# Antibody Fv design against a CheW-like domain

The target is a CheW-like domain from Nitrosomonas.

Target sequence (residues written without a prefix): MTINAMPERQSSLTEQINKKAQETSATIPVLGITIGEDRWLIPMSNISEILPVPKITPVFLTQPWFLGVINVRGNVYGLCDLSHYLDNTSTCISAKNRVFLTIPRLGVSYAMLAGSVLGIRNLMEFVPQSDHEDKRPVVAGIYKDRQDRLWRMLNLPALLQLESFQRAGS

Starting Fv (heavy chain H: and light chain L:, each numbered sequentially): VH: QVQLVQSGAEVKKPGASVKVSCKAFGYTFTSYNMHWVRQAPGQGLEWVGWIKPAKGKTNYAQKFQGRVTMTRDTSISTAYMELSRLRSDDTAVYYCARDSKGNDALAIWGQGTMVTVSS VL: DIQMTQSPSSVSASVGDRVTIACRASESIYNELNWYQQRPGKAPQLLIYADDKLASGVPSRFSGSGSGTDFTLTINSLQPEDFATYYCQQTDDLPLTFGGGTKLEIK

Predicted complex (target, then binder):
């Protein structure tokens, strides 16, 4: 199931603007999600699909943040609770949670459990913050939105390469 | 105890200005945004804008742009809202309210200041 | 601007009743929805933020639900102090906007 994006502005505005020198640097789609109480951005280029939480098949002898495996149209993914992995706080799954699938090019079939989905956003509407306190490798950057709220950009490739993440077996 | 205490009621004539104060107690004044919300008698709530006390950055609802000015004095932990060129439909209770970190939820409210605009 | 529509505008209920109040946004606000209670003559107080999270000190008989455009505040086992006006508020986009309010009266 695809999460509804914010409505596009329907202005028959102008091809001149369209000329759009803005075209390449102007639009970088990112998914807004929560992990616990924190706002995170995920580059849409890292995500193949967003769906409701499917039936989870538990797997023995795994870390608590590894919830098990899911089957999406015949493909098996390991499901990670990002809140538990990052902040040691288990997610209480409800109908509001969503799962996003990593793209095949990242080499590993993982799915990530998110809190709430806050919509697809355009990164150019955010202001990067150069002085920030969060130095974890999984944080690609920190941004402020128009309301001056802080968001963390998830470095999904870096997450998937962390030794602690790769050791889902216990 | 976290508390916001506002200045007293004001009666003004059309065309005048009013400045309402909001003094913060019990928390670090510069760590949260201060919002202003008004409520006309018998009516609902209307957001006027916010100020970030640390650097004084503001954001106003378009309806008030050009007539509202929000300021603060960090040395006395006090926020101000000034509304100019008053008219009778500006008659309302004006609230200051502090947000919550990580969202715009208004967790702490002042007691309100009644501003009456009449000829 | 995102318009917020509350229904009903008023409701009469008895102590012990379950009451639901609806709030609809003119476009998706995802889970960016807060609820406030305003007792007569008092300032509003935050009840629920981010759709379904209880603010500090709020009794568990209050709950929020919904997503996207349709949201509901539920009060289980109504108490005498719950007779007040309730407002929803979206925080997805500026300007922040409130619903028109729902007045809960004693039957």
């Amino acid at each position: 199931m695809t999460i509804n994006a914010m409505p596009e502005r329907q202005s028959s505005l102008t091809e001149q603007i369209n000329k759009k020198a803005q075209e390449t640097s102007a639009t970088i789609p990112v998914l807004g999600i929560t992990i616990g109480e924190d706002r995170w951005l995920i580059p849409m280029s890292n995500i193949s699909e967003i769906l409701p939480v499917p039936k989870i098949t538990p797997v023995f002898l795994t870390q608590p943040w590894f919830l098990g495996v899911i089957n999406v149209r015949g493909n098996v993914y390991g499901l990670c609770d990002l809140s538990h992995y990052l902040d040691n706080t288990s997610t209480c799954i409800s109908a509001k949670n969503r799962v996003f699938l990593t793209i095949p090019r990242l080499g590993v079939s993982y799915a990530m459990l998110a809190g709430s989905v806050l919509g697809i956003r355009n990164l150019m509407e955010f202001v990067p913050q150069s002085d920030h306190e969060d130095k974890r490798p999984v944080v690609a950057g920190i941004y402020k939105d128009r309301q001056d709220r802080l968001w963390r950009m998830l470095n999904l490739p870096a997450l998937l390469q962390l030794e602690s993440f790769q050791r889902a077996g216990s | 105890q976290v508390q916001l205490v506002q200045s007293g009621a004001e009666v003004k004539k059309p065309g005048a200005s009013v400045k309402v104060s909001c003094k913060a107690f019990g928390y670090t004044f510069t760590s949260y945004n201060m919002h202003w919300v008004r409520q006309a008698p018998g009516q609902g709530l209307e957001w006027v804008g916010w100020i970030k006390p640390a650097k004084g950055k503001t954001n106003y609802a378009q309806k008030f742009q050009g007539r509202v000015t929000m300021t603060r004095d960090t040395s006395i932990s006090t926020a101000y809202m000034e509304l100019s060129r008053l008219r009778s439909d500006d008659t309302a209770v004006y609230y200051c309210a502090r947000d919550s970190k990580g969202n715009d939820a208004l967790a702490i409210w002042g007691q309100g200041t009644m501003v009456t605009v009449s000829s | 601007d995102i318009q917020m529509t509350q229904s009903p505008s008023s409701v009469s209920a008895s102590v012990g009743d379950r009451v639901t109040i609806a709030c609809r946004a003119s476009e998706s606000i995802y889970n960016e929805l807060n609820w406030y209670q305003q007792r007569p003559g008092k300032a509003p107080q935050l009840l629920i933020y981010a759709d379904d999270k209880l603010a500090s000190g709020v009794p568990s008989r209050f709950s929020g639900s919904g997503s996207g455009t349709d949201f509901t505040l539920t009060i289980n086992s109504l108490q005498p102090e719950d007779f007040a006006t309730y407002y929803c508020q979206q925080t997805d986009d500026l300007p922040l906007t409130f619903g028109g309010g729902t007045k809960l009266e004693i039957k």

All structures and binding effects described here are predicted by computation, and none has been measured.

## 1. H:G102E

The first variant puts glutamate at H:G102 in CDR-H3, where the backbone hydrogen-bonds to target R39. Predicted binding is reduced, so the starting design remains the template, the best design so far and the basis for the next mutation. The backbone bond survives, but the side chain gains no contact. A long side chain may be hard to accommodate in this loop.

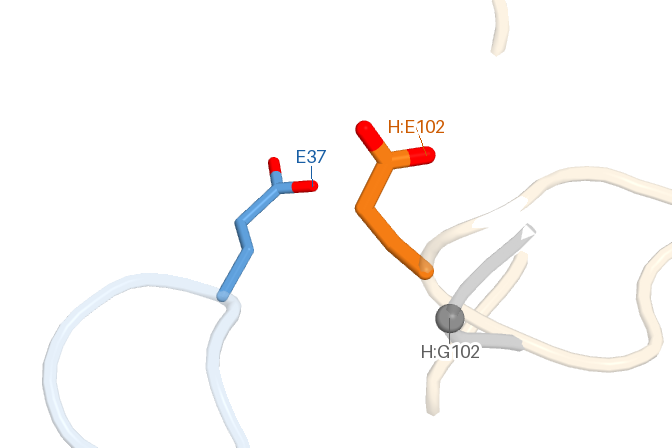
H:G102E is shown near E37, with the old side chain in gray, the new one in orange and the target in blue. Dashes in these pictures mark polar contacts in a single prediction; a bond that most other predictions lack is treated as absent in the text.

## 2. H:K52R

H:K52 in CDR-H2 lies against D148 and forms a salt bridge with it. With arginine in its place, predicted binding is essentially unchanged, and the template keeps lysine. Arginine preserves both interactions, but it sits near the positive K144, and H:K57 loses its own bridge to D148. These differences appear to matter little.

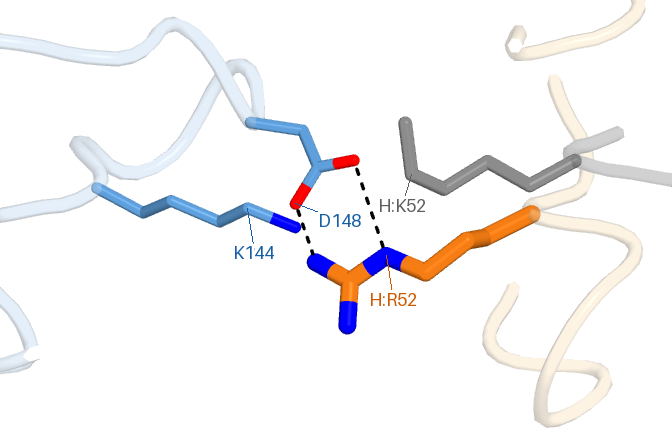
H:K52R is shown with target K144 and D148.

## 3. L:D51Q

Glutamine replaces L:D51, a CDR-L2 aspartate that forms a salt bridge with K96. The mutation is predicted to destabilize the complex and is dropped. Glutamine only grazes K96. Its amide is polar but neutral, so the lost charge pair is the likely cost.

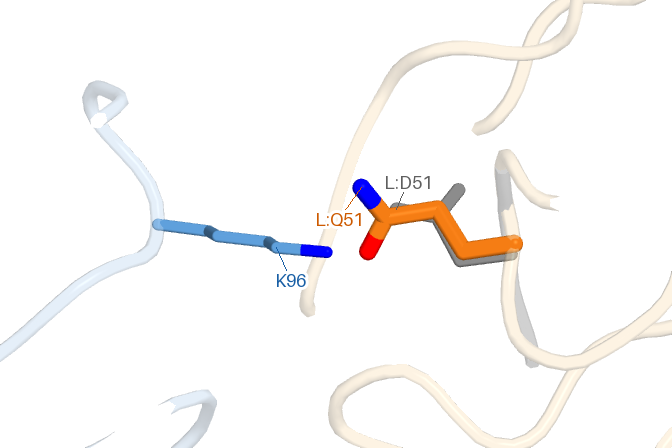
L:D51Q is shown beside target K96.

## 4. H:D104V

H:D104 in CDR-H3, which hydrogen-bonds to Q147, becomes valine. The variant ranks lower than the template.

Valine rests against Q147 and R149, but its side chain cannot hydrogen-bond. Elsewhere, new hydrogen bonds join H:N33 to D148, H:N103 to R39 and the L:D92 backbone to Q147, while the H:K57 bridge to D148 and the L:N31 bond to S116 disappear. With so many changes the cause is uncertain, but Q147 may need a polar partner at this position.

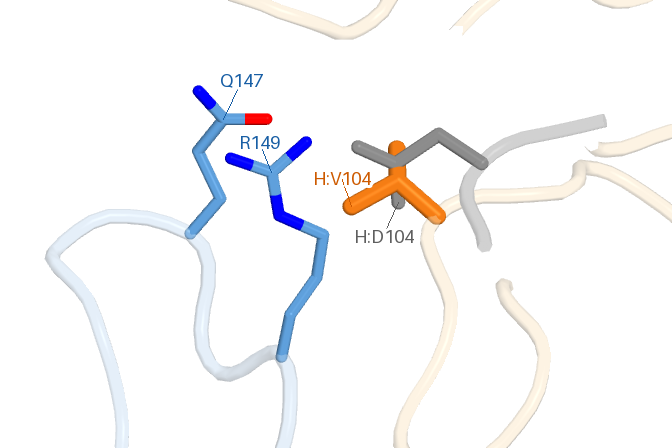
H:D104V is shown with target Q147 and R149.

## 5. H:K52Y

Tyrosine now replaces H:K52, the lysine paired with D148. The variant ranks about level with the template and is not adopted. Tyrosine makes only glancing contact with K144 and D148. Since the salt bridge goes without an evident penalty, it probably contributes little overall: a contact seen in a model need not be an important one.

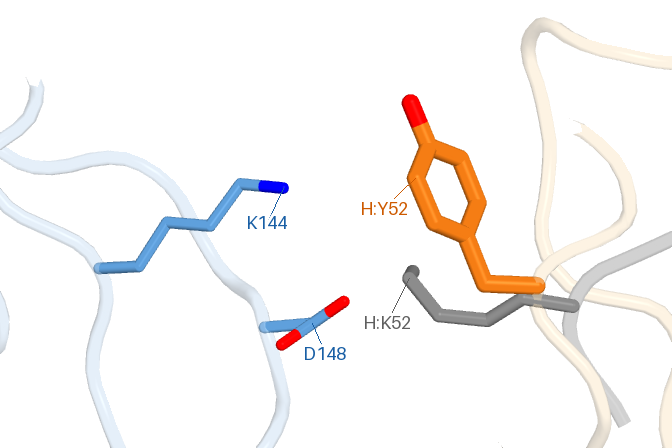
H:K52Y is shown with target K144 and D148.

## 6. L:D52T

L:D52, the second CDR-L2 aspartate bridging to K96, becomes threonine. Predicted affinity falls, and the aspartate stays. Threonine scarcely reaches K96, and a new salt bridge between L:K53 and E37 does not make up the difference. K96 seems to favor having both carboxylates beside it.

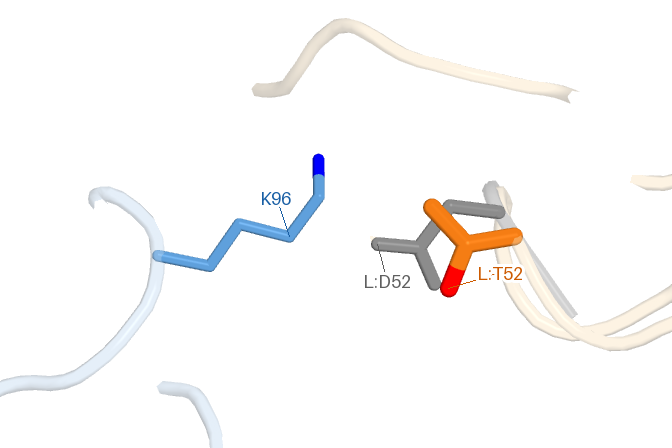
L:D52T is shown beside target K96.

## 7. L:Y30E

In CDR-L1, L:Y30 lies against L118 and G119 on a target strand. Changing it to glutamate is predicted to impair binding severely, and the variant is discarded. No reliable binding pose emerges, so its contacts cannot be described. A plausible explanation is that a flat ring covers the leucine and the exposed glycine backbone well, whereas a carboxylate would give up water there with little in return.

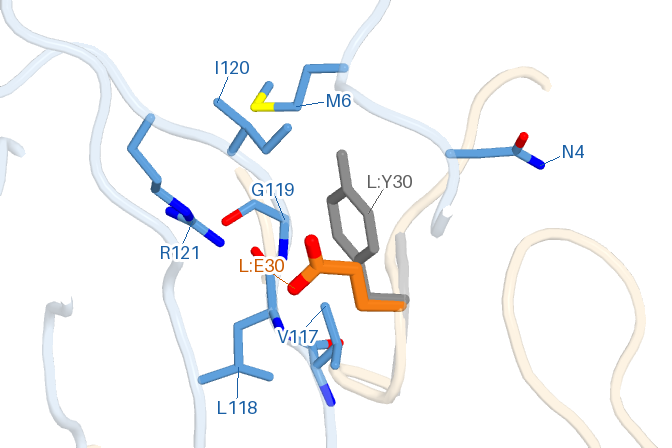
L:Y30E, laid onto the template's pose, is shown with target N4, M6, V117, L118, G119, I120 and R121.

## 8. L:L96Y

L:L96 in CDR-L3, which just brushes Q147, is exchanged for tyrosine. Predicted binding is reduced, so leucine is retained.

The ring packs against Q147, but the pose shifts. H:D104 and the L:T91 backbone lose their hydrogen bonds to Q147, and H:K52 loses its bridge to D148, although the L:D92 backbone gains a bond to Q147. The added bulk probably disturbs the polar network around this glutamine.

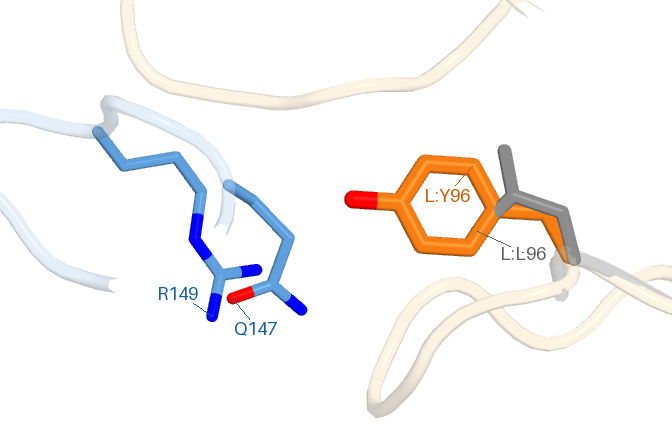
L:L96Y is shown with target Q147 and R149, with the old binder laid onto the new pose.

## 9. H:G102Y

This variant places tyrosine at H:G102, the glycine whose backbone bonds to R39. It ranks lower and is set aside. The bond to R39 persists, the ring gains no contact, and the L:T91 backbone loses its bond to Q147. As with glutamate, a large side chain may crowd the loop without paying for the space.

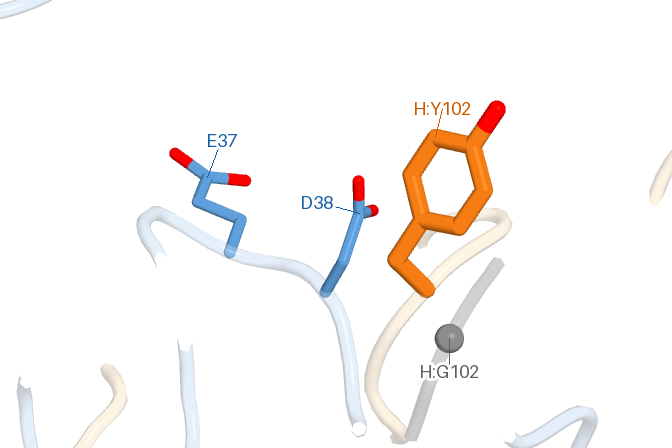
H:G102Y is shown near target E37 and D38.

## 10. H:K55D

H:K55 in CDR-H2 has no lasting contact with the target, and aspartate reverses its charge. Predicted affinity rises, and this variant becomes the template.

Aspartate has no lasting contact either. H:K52 now lies near the like-charged K144, and H:K57 loses its bridge to D148, so the contacts do not explain the gain. One possibility is a longer-range effect, in which a more negative loop suits a site rich in lysine and arginine.

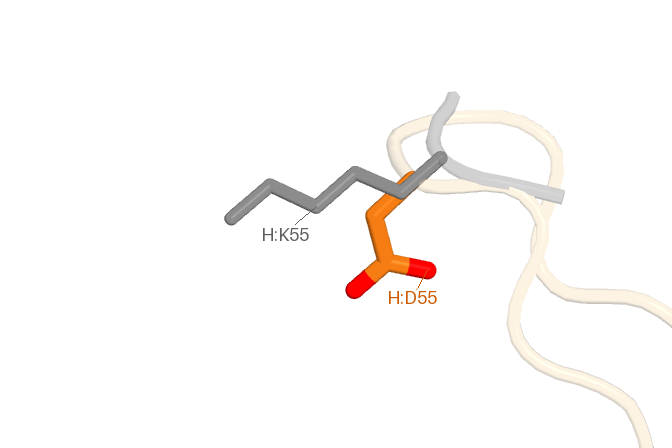
H:K55D is shown with no target residue close enough to be drawn.

## 11. L:Y30F

Phenylalanine removes only the hydroxyl from L:Y30, the ring covering L118 and G119. Predicted binding is about the same, and the template keeps tyrosine. Phenylalanine covers the same two residues. Read alongside L:Y30E, this suggests that the ring does the work and the hydroxyl is dispensable.

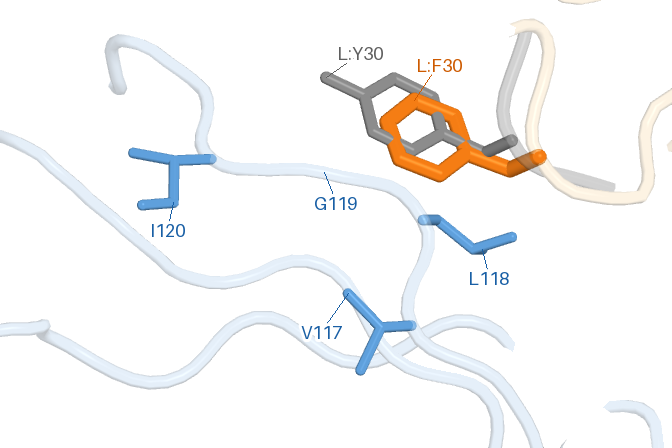
L:Y30F is shown with target V117, L118, G119 and I120.

## 12. H:D104T

Threonine replaces H:D104, the CDR-H3 hydrogen-bond partner of Q147. The mutation is predicted to stabilize the complex and joins H:K55D in the template.

Threonine keeps the bond to Q147, and the L:D92 backbone adds another, while H:W50 loses its packing against D148. Threonine and valine have nearly the same shape, so their opposite outcomes point to the hydroxyl. The advantage over aspartate may be that a neutral group makes the bond at a lower cost in shed water.

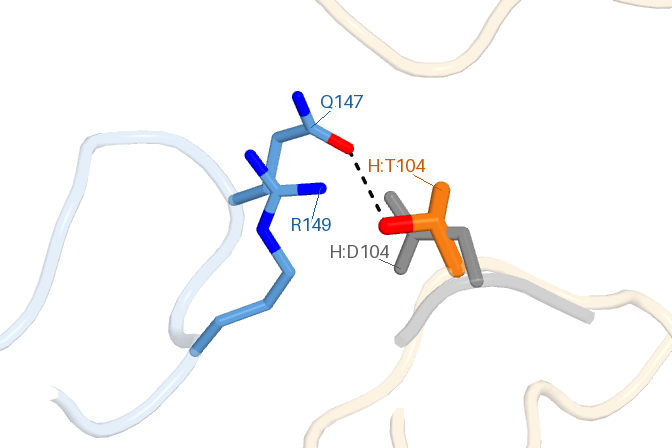
H:D104T is shown with target Q147 and R149.

## 13. L:D51Y

L:D51, one of the aspartates paired with K96, becomes tyrosine. Predicted binding is reduced, and the mutation is rejected. The ring hardly contacts K96, and the positive L:K53 now sits close to that lysine. Two quite different neutral replacements have lost ground here, which supports a need for negative charge.

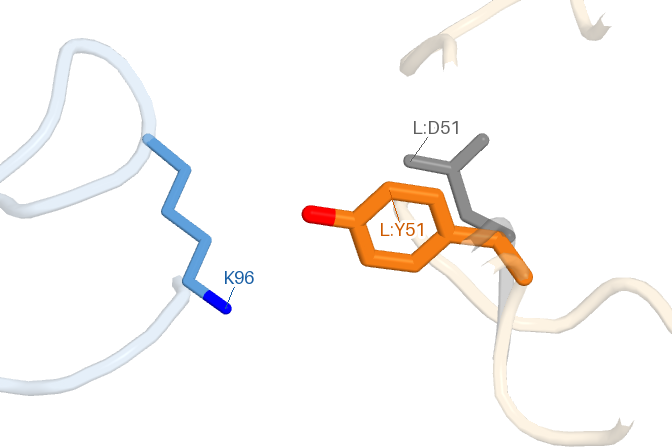
L:D51Y is shown beside target K96.

## 14. H:G102D

In the current template, H:G102 makes only marginal contact with R149. Aspartate at this position leaves predicted affinity roughly unchanged, so glycine stays. The new residue hydrogen-bonds to R39 through its backbone. Its shorter side chain may fit more easily than glutamate or tyrosine, although those were tried on a different template.

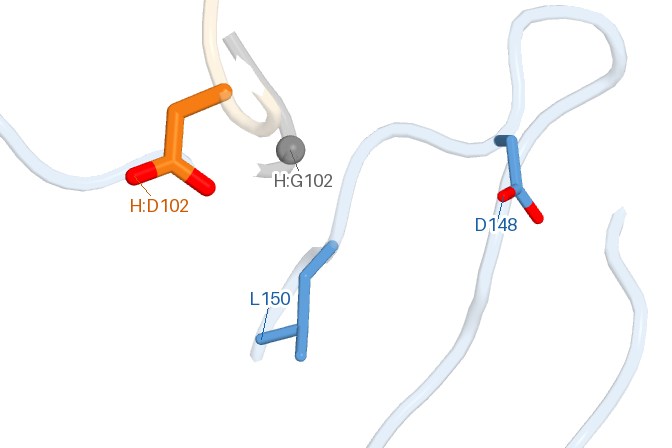
H:G102D is shown near target D148 and L150.

## 15. L:L96D

Aspartate takes the place of L:L96, the leucine in light contact with Q147. This is predicted to impair binding and is not carried forward.

The aspartate hydrogen-bonds to Q147, but H:T104 loses its own bond to that residue. New packing of H:T104 against R149 and H:W50 against D148 does not compensate. The variant seems to trade one hydrogen bond for another while paying to bring in a charge. Like tyrosine here, it disrupts existing bonding to Q147.

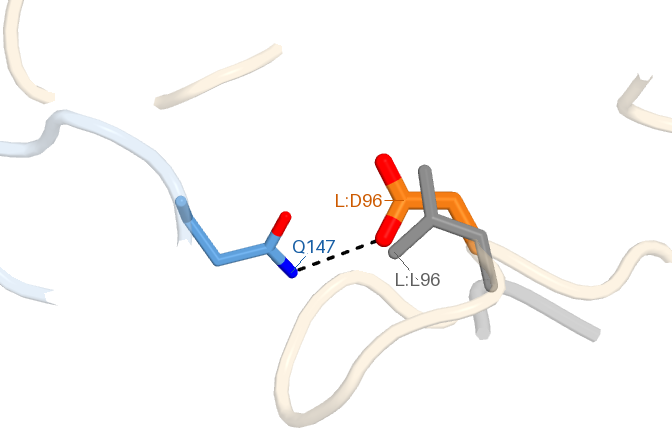
L:L96D is shown beside target Q147.

## 16. L:N31I

L:N31 in CDR-L1 only skims S116 and L118 in the template, and it is changed to isoleucine. Predicted binding is improved, making this variant the new template. Isoleucine packs against both residues. Its branched hydrocarbon likely suits L118 better than an amide does, extending the nonpolar contact made by the neighboring L:Y30.

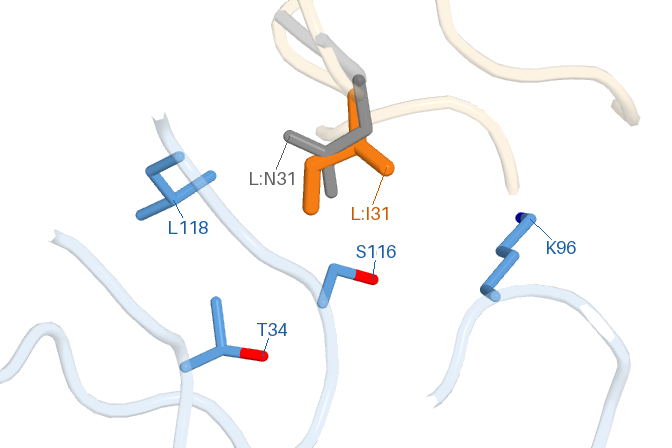
L:N31I is shown with target T34, K96, S116 and L118.

## 17. L:E32H

Histidine replaces L:E32, a CDR-L1 glutamate that forms salt bridges with both R39 and R149. Predicted affinity falls, and glutamate is kept.

Histidine hydrogen-bonds to R39 and lies against L118, but both bridges are gone. L:Y30 also loses its packing against V117, while L:K53 gains a bridge to E37. A mostly neutral ring is probably a poor substitute for a carboxylate shared by two arginines.

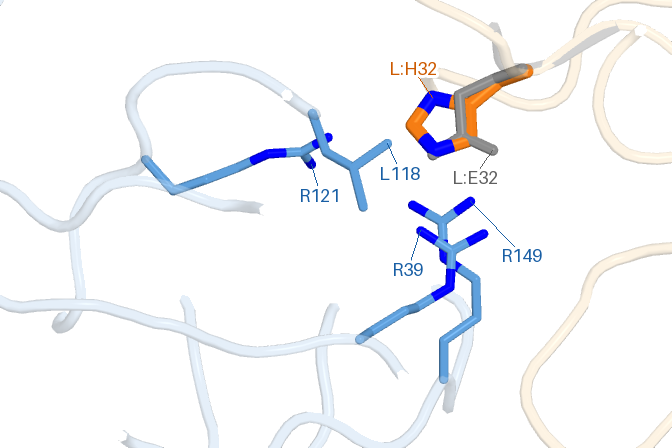
L:E32H is shown with target R39, L118, R121 and R149, with the old binder laid onto the new pose.

## The final design

The best design is variant 16, which carries H:K55D/H:D104T/L:N31I. It ranks far higher than the starting Fv, and its interface is predicted with confidence.

Final sequence: VH: QVQLVQSGAEVKKPGASVKVSCKAFGYTFTSYNMHWVRQAPGQGLEWVGWIKPADGKTNYAQKFQGRVTMTRDTSISTAYMELSRLRSDDTAVYYCARDSKGNTALAIWGQGTMVTVSS VL: DIQMTQSPSSVSASVGDRVTIACRASESIYIELNWYQQRPGKAPQLLIYADDKLASGVPSRFSGSGSGTDFTLTINSLQPEDFATYYCQQTDDLPLTFGGGTKLEIK

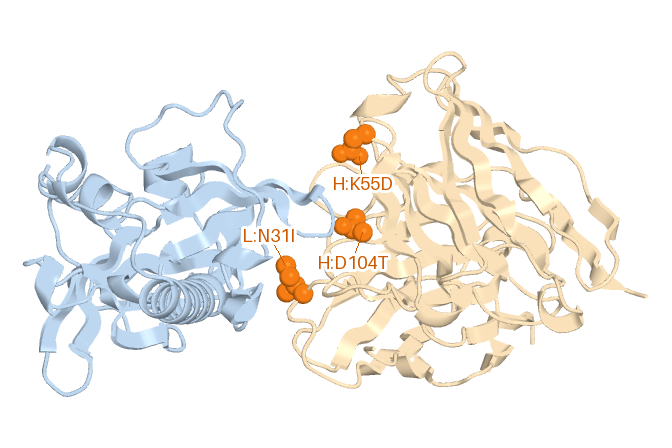
The whole final complex is shown with the target in pale blue, the binder in pale orange and the side chains of H:K55D/H:D104T/L:N31I as orange spheres.

## What this target wants from a binder

The predictions favor acidic light-chain residues facing the target's basic ones. L:D51 and L:D52 pair with K96, and L:E32 pairs with R39 and R149. Every replacement tried at these positions reduces predicted binding. L:D92 and L:D93 also bridge to R121 and R146, respectively, though their contributions are untested.

Along the stretch from S116 to G119, the models favor nonpolar packing: an aromatic ring at L:30, either tyrosine or phenylalanine, and isoleucine at L:31. Around Q147, they favor a small, neutral hydrogen-bonding residue, threonine, at H:104, alongside backbone bonds from L:T91 and L:D92. Leucine at L:96 leaves that network intact.

CDR-H2 appears less demanding. H:52 tolerates arginine or tyrosine, and aspartate is favored over lysine at H:55 despite having no steady contact.

The changes to avoid, on these predictions, are replacing the L:30 ring with an acid, neutralizing L:32, L:51 or L:52, removing the hydrogen-bonding group at H:104, placing a large side chain at H:102, and adding bulk or negative charge at L:96.